Engineer: The target is a LIM zinc-binding domain-containing protein from Panagrolaimus: MDFSPPPRTKTCMICKKEIPLGAPTAEVQKQTAHKECFKCAICDCELLQGQCSQDIALAKSDILRAKGPLWFCRNHMMLGAGEKMELLRKKMK

The starting minibinder is: PSLLERHIERIRTAKKKSVEEYYEYFDELIDEFERRQGRPISPDEYFALNNAMMNQIDKFLDEQ

Here is the predicted structure of the unmutated complex.
Amino acid sequence: MDFSPPPRTKTCMICKKEIPLGAPTAEVQKQTAHKECFKCAICDCELLQGQCSQDIALAKSDILRAKGPLWFCRNHMMLGAGEKMELLRKKMK
Amino acid sequence: PSLLERHIERIRTAKKKSVEEYYEYFDELIDEFERRQGRPISPDEYFALNNAMMNQIDKFLDEQ
Repeated sequence: MDFSPPPRTKTCMICKKEIPLGAPTAEVQKQTAHKECFKCAICDCELLQGQCSQDIALAKSDILRAKGPLWFCRNHMMLGAGEKMELLRKKMK
Repeated sequence: PSLLERHIERIRTAKKKSVEEYYEYFDELIDEFERRQGRPISPDEYFALNNAMMNQIDKFLDEQ
């Protein structure tokens, strides 16, 4: 057993659970997520830095009750908030 | 310079207090751009502004 303190683990910004050391990760804007969690909120496609954006106002909406940040791919990122919300509501059903 | 170039420069000189404030400013800039152009923003225009904003947010975070 190693007698030094263990390295600090990070918390996934999407699911809010601890990320085990060595697990695949994505990092954006100084935040970390499981690579598996860092996907478009609408279509679940992989998100690439420089080809994605988040919608903070929508994530704070009382209507969606999002549990974390909402990230969108280049195909969905420029949709209006109403259209994003409608697509997310349909996906949640 | 074009309206797009002027908006990009406004992003590059922006000084906000948080990542959230940068995203709020971005939304305001998109709305203003569309008003002044009199049409919806194109994907290429949106992408250029988004890239500038993401770069500015990264700079802000590096300065913390």

Analyst: Every structure and binding effect here, however plausible, is computed rather than measured.

Engineer: If built, would p.Ser42Ile beat the starting design at binding?

Analyst: Most likely, yes, and it becomes the parent. Both serine and isoleucine at this binder loop position only graze target Met78. A hydrophobic neighbour may suit that methionine, but the contacts show no clear cause.

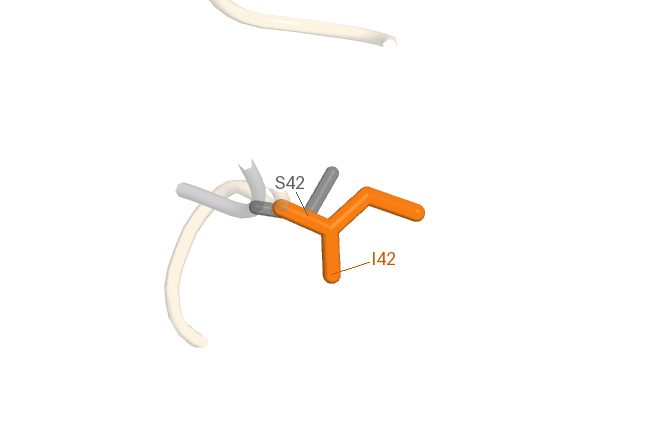
The p.Ser42Ile site, with the old side chain gray and the new orange; target residues, blue in close-ups, are too distant to appear. Dashes in these pictures mark polar contacts in a single prediction; the text follows the consensus of the predictions, so the two can differ.

Engineer: Is p.Glu24Asp likely to hurt the interaction?

Analyst: Yes, it is predicted to, so the parent stays. Neither side chain makes steady target contact. Aspartate generally suits helices less than glutamate and may destabilize the binder's second helix.

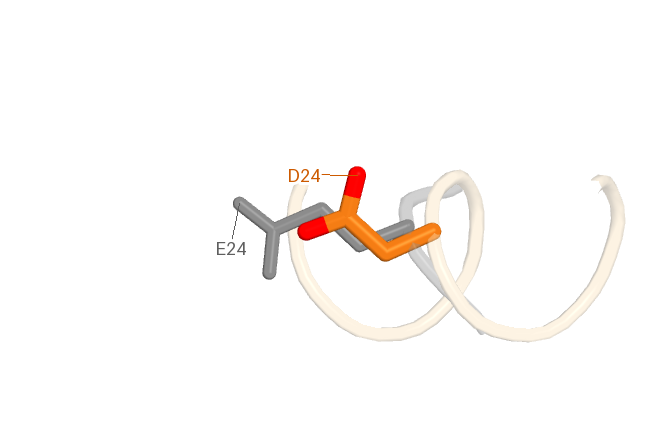
The p.Glu24Asp site, with no target residue close enough to draw.

Engineer: With p.Tyr23His + p.Phe47Asp + p.Ile57Leu, does the binder hold on differently?

Analyst: Yes, its predicted hold is far weaker, with no reliable placement. In the parent, Tyr23 hydrogen-bonds to target Gln29 and lies against Gln29, Gln54 and Ile56. Binder Phe47 rests on target Arg74 and Met77, and binder Ile57 on Gln29. Shrinking both large aromatics plausibly costs packing, but no mutation is isolated.

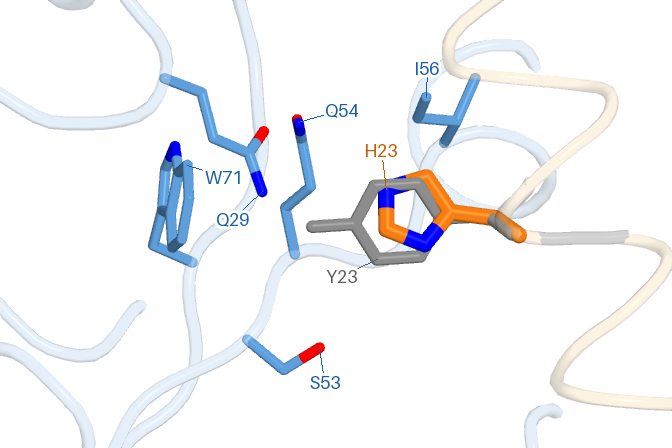
p.Tyr23His overlaid on the parent's pose, near target Gln29, Gln54 and Ile56.

Engineer: Classify p.Tyr46Ala + p.Asn50Leu + p.Asp62Lys as affinity-enhancing, affinity-reducing or neutral.

Analyst: Strongly affinity-reducing in the prediction, with no dependable bound structure. Binder Tyr46 normally covers target Met77 and Met78 and hydrogen-bonds to Met77's backbone, binder Asn50 meets Met77, and binder Asp62 forms a salt bridge with target Lys30. Removing the ring, replacing the amide and reversing the charge could all contribute.

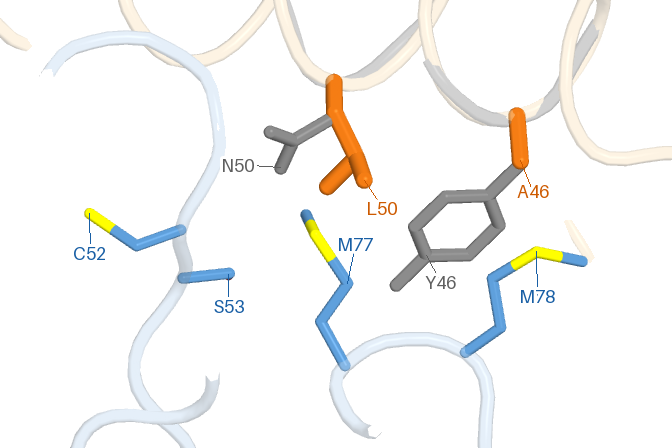
p.Tyr46Ala + p.Asn50Leu overlaid on the parent's pose, near target Cys52, Ser53, Met77 and Met78.

Engineer: Would p.Tyr23Arg + p.Met54Arg + p.Ile57Gln outdo the parent?

Analyst: Probably not; predicted binding falls far short, and its geometry is uncertain. All three original residues border target Gln29, with binder Met54 also brushing target Cys52 and Trp71. Two arginines and a glutamine may be too polar to bury against this uncharged patch.

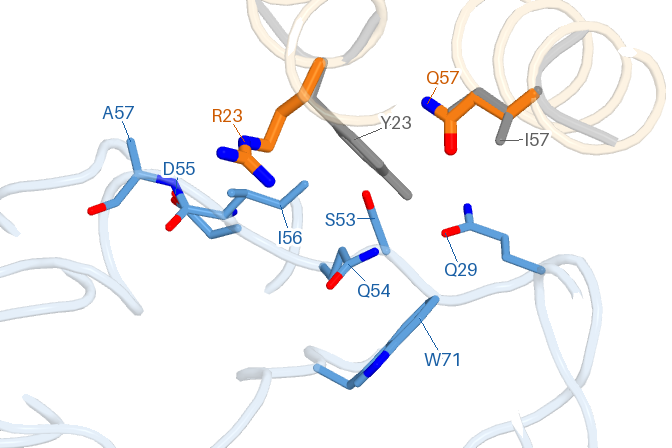
p.Tyr23Arg + p.Ile57Gln overlaid on the parent's pose, near target Gln29, Ile56 and Trp71.

Engineer: Should we expect p.Asn50Gln to harm binding?

Analyst: Yes, severely, according to the prediction. Asn50, in the binder's third helix, sits against target Met77, whereas the glutamine design has no convincing placement. The amide is retained and just one carbon added, which suggests little room for extra length.

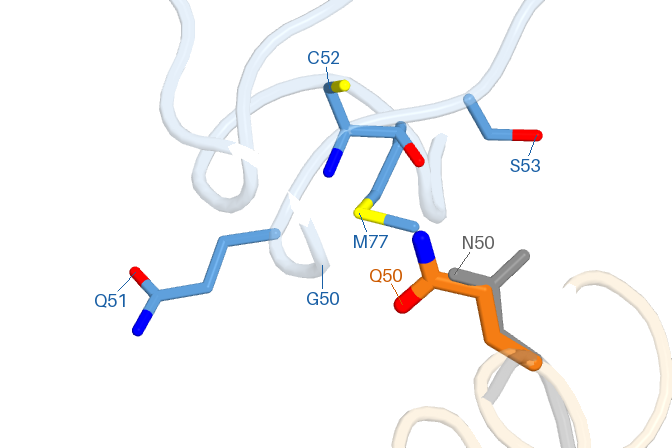
p.Asn50Gln overlaid on the parent's pose, near target Cys52, Ser53 and Met77.

Engineer: Does swapping in p.Glu20Gln + p.Tyr23Arg + p.Tyr46Leu change the grip?

Analyst: Yes, the modelled grip is much poorer, and new contacts cannot be assigned. Glutamine lacks the charge that pairs binder Glu20 with target Lys60. The tyrosine rings facing target Gln29 and Met77 go too, so the damage may come from several sites.

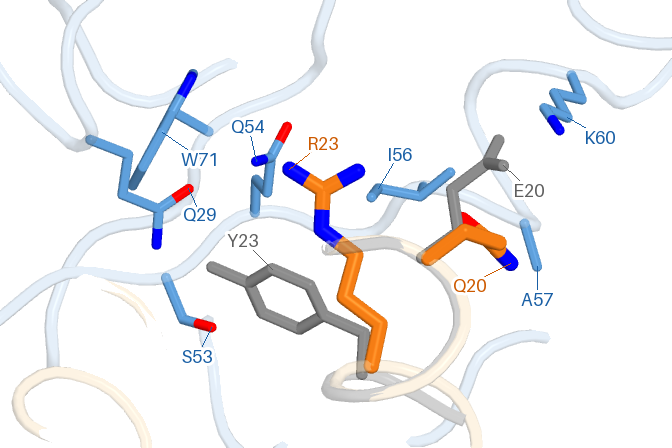
p.Glu20Gln + p.Tyr23Arg overlaid on the parent's pose, near target Gln29, Ile56 and Lys60.

Engineer: How would you classify p.Tyr46Trp + p.Ile57Met + p.Asp58Asn for affinity?

Analyst: As a large predicted reduction, without a trustworthy complex. Tryptophan is aromatic but bulkier, and lacks the hydroxyl binder Tyr46 offers target Met77's backbone. The other mutations could matter too, since binder Ile57 leans on target Gln29 and binder Asp58 skims it.

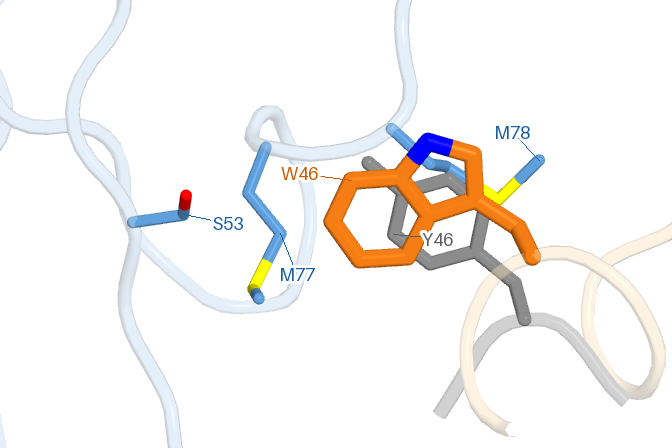
p.Tyr46Trp beside target Ser53, Met77 and Met78.

Engineer: If made, would p.Tyr23Phe + p.Ile42Leu + p.Tyr46Met bind better than the parent?

Analyst: Probably not; it is computed to be far worse, with no settled arrangement. The binder loses the tyrosines that hydrogen-bond to target Gln29 and Met77. That seems a likelier cause than replacing binder Ile42, which hardly reaches target Met78, though the effects are entangled.

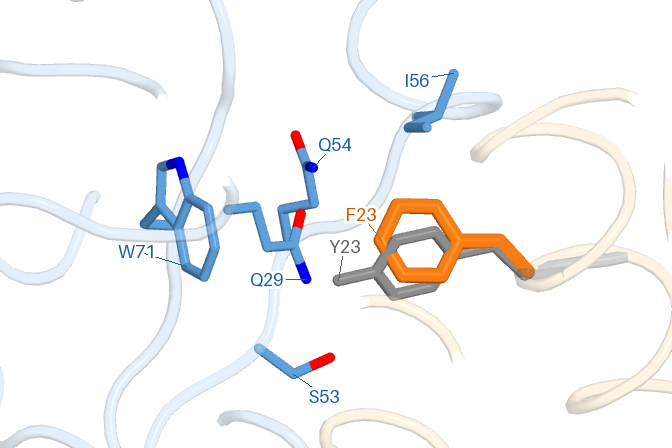
p.Tyr23Phe overlaid on the parent's pose, near target Gln29, Gln54 and Ile56.

Engineer: Is p.Ile41Met likely to weaken the interaction?

Analyst: Yes, weaker binding is predicted. Either residue in this binder loop only brushes target Met78. Binder Asn50 even gains a hydrogen bond to target Ser53, so the contacts don't explain the loss.

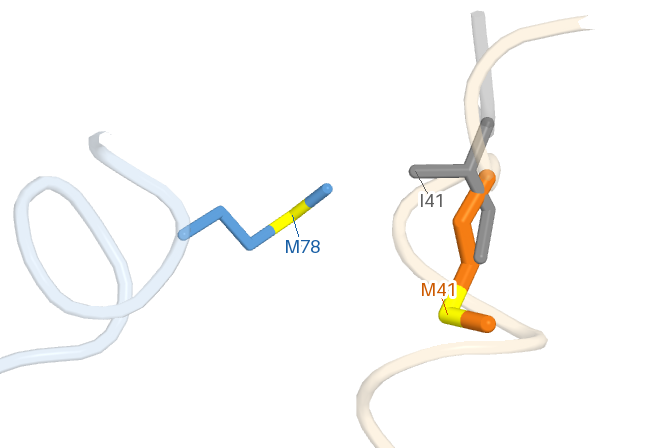
p.Ile41Met beside target Met78.

Engineer: With p.Glu20Leu, does the binder hold the target any differently?

Analyst: Yes, it is expected to hold less well. Leucine, in the binder's second helix, preserves packing against target Ile56 but gives up the salt bridge to Lys60. That suggests the negative charge is useful here.

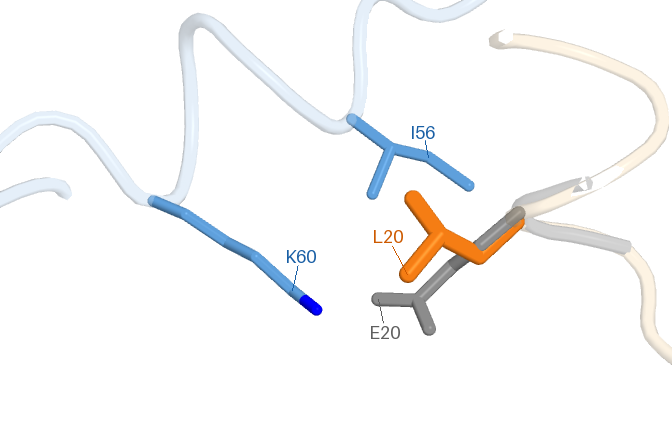
p.Glu20Leu beside target Ile56 and Lys60.

Engineer: Classify p.Tyr23Phe alone: enhancing, reducing or neutral?

Analyst: Sharply reducing for predicted affinity, with no credible placement. Phenylalanine keeps the ring that meets target Gln29, Gln54 and Ile56 in the parent, removing only the hydroxyl. Its hydrogen bond to Gln29 therefore looks important, and losing it might also account for the earlier designs that replace Tyr23.

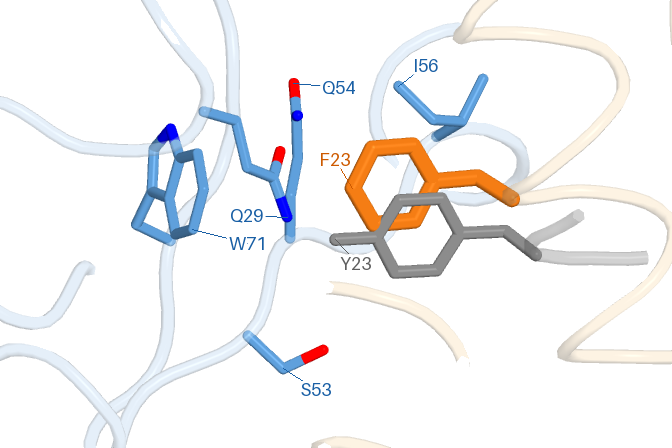
p.Tyr23Phe beside target Gln29, Gln54 and Ile56.

Engineer: Would a p.Met54Leu design beat the parent?

Analyst: Probably not; its computed binding falls short. Methionine in the binder's third helix lightly touches target Gln29, Cys52 and Trp71. Leucine keeps the first two but misses Trp71, perhaps because its branched side chain has less reach.

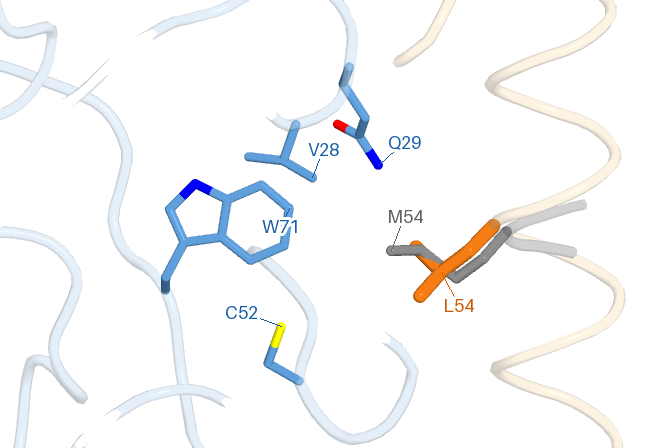
p.Met54Leu beside target Gln29, Cys52 and Trp71.

Engineer: Is p.Lys16Pro + p.Met54Phe + p.Lys59Glu likely to hurt binding?

Analyst: No, it is predicted to help, and all three join Ile42 in the new parent. Binder Phe54 packs against target Ser53 and Trp71, replacing methionine's glancing contacts. Aromatic packing is a plausible reason. Binder positions 16, in a loop, and 59, in the third helix, have no steady target contact before or after, but could contribute indirectly.

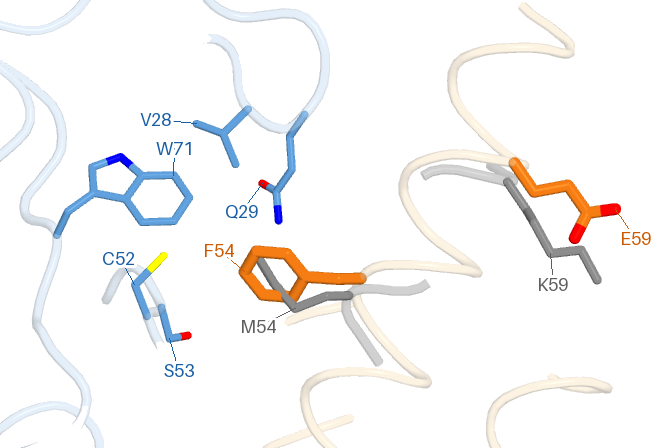
p.Met54Phe + p.Lys59Glu, with target Gln29, Ser53 and Trp71.

Engineer: Does p.Pro43Asp + p.Phe47Leu + p.Leu61Tyr alter the hold?

Analyst: Yes, the predicted hold drops steeply, leaving the binder's position unresolved. The parent's Pro43 meets target Met78, its Phe47 meets Arg74 and Met77, and its Leu61 meets Gln29 and Lys30. A charge beside methionine, a lost ring or added bulk could each upset the third helix's fit.

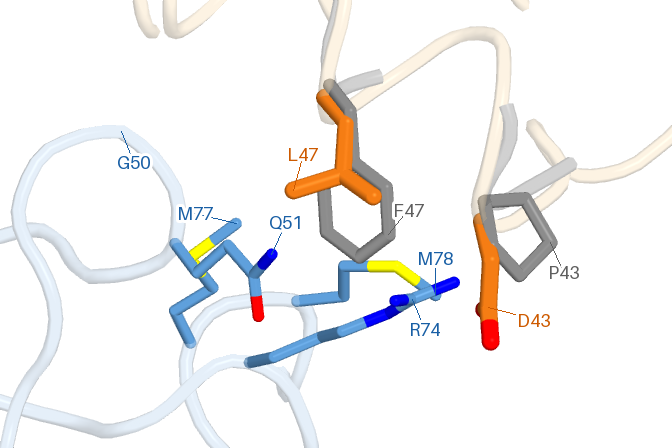
p.Pro43Asp + p.Phe47Leu overlaid on the parent's pose, near target Arg74, Met77 and Met78.

Engineer: Is p.Phe54Ile affinity-enhancing, affinity-reducing or neutral?

Analyst: Strongly affinity-reducing, as modelled, so Phe54 stays. Packing against target Ser53 and Trp71 gives way to a faint touch on Gln29. The binder shifts, and its Asn50 loses both a hydrogen bond to target Cys52's backbone and contact with Met77. As with leucine, a short, branched side chain seems unable to reach Trp71.

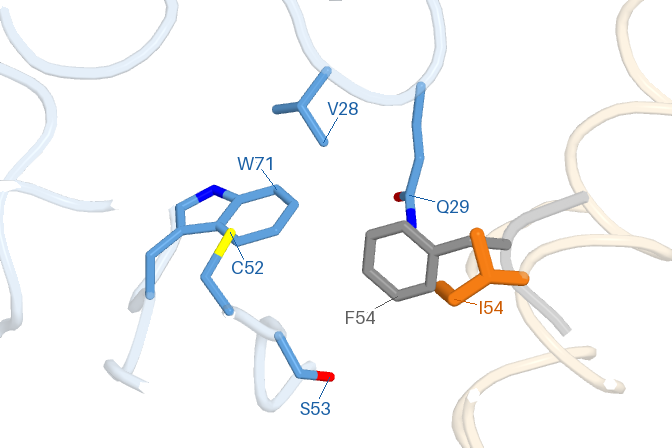
p.Phe54Ile beside target Gln29, Ser53 and Trp71.

Engineer: Assuming p.Ile30Val were built, would it surpass the parent?

Analyst: Most likely, yes; predicted binding improves, and it is kept. Neither residue steadily contacts the target from the binder's second helix, but binder Asn50 gains a hydrogen bond to target Ser53. Valine may subtly adjust helix packing, though that bond also appears with p.Ile41Met and cannot guarantee a gain.

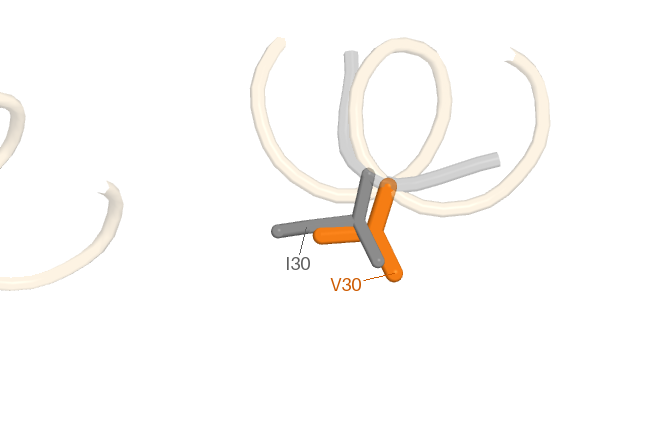
The p.Ile30Val site, with no target residue close enough to draw.

Engineer: Which design is best overall?

Analyst: The one carrying p.Lys16Pro + p.Ile30Val + p.Ser42Ile + p.Met54Phe + p.Lys59Glu, which has a confidently modelled interface and far better predicted binding than the start: PSLLERHIERIRTAKPKSVEEYYEYFDELVDEFERRQGRPIIPDEYFALNNAMFNQIDEFLDEQ

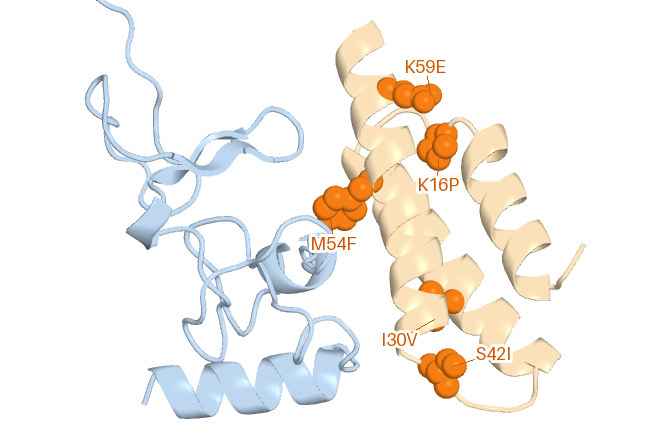
The final complex, with the target pale blue, the binder pale orange and side chains differing from the start as orange spheres.

Engineer: What does this target want from a binder?

Analyst: On the binder's second helix, the predictions favor a negative charge at 20 for target Lys60, and tyrosine at 23, hydroxyl included, for target Gln29. On the third, they favor compact Asn50, hydrogen-bonding to target Cys52 and Ser53, and aromatic Phe54 against target Trp71.

They also support keeping binder Pro43 and the aromatic Tyr46 and Phe47 over the target's Met77 and Met78 patch, hydrophobic binder Ile57 and Leu61 against target Gln29, and acidic binder Asp62 opposite target Lys30, though these are only changed in combinations. Outside the main contacts, they prefer binder Glu24, Val30, Ile41 and Ile42.

They argue against removing the charge at binder position 20 or the hydroxyl at 23, lengthening 50, or placing leucine or isoleucine at 54. Even conservative mutations can carry a large predicted cost.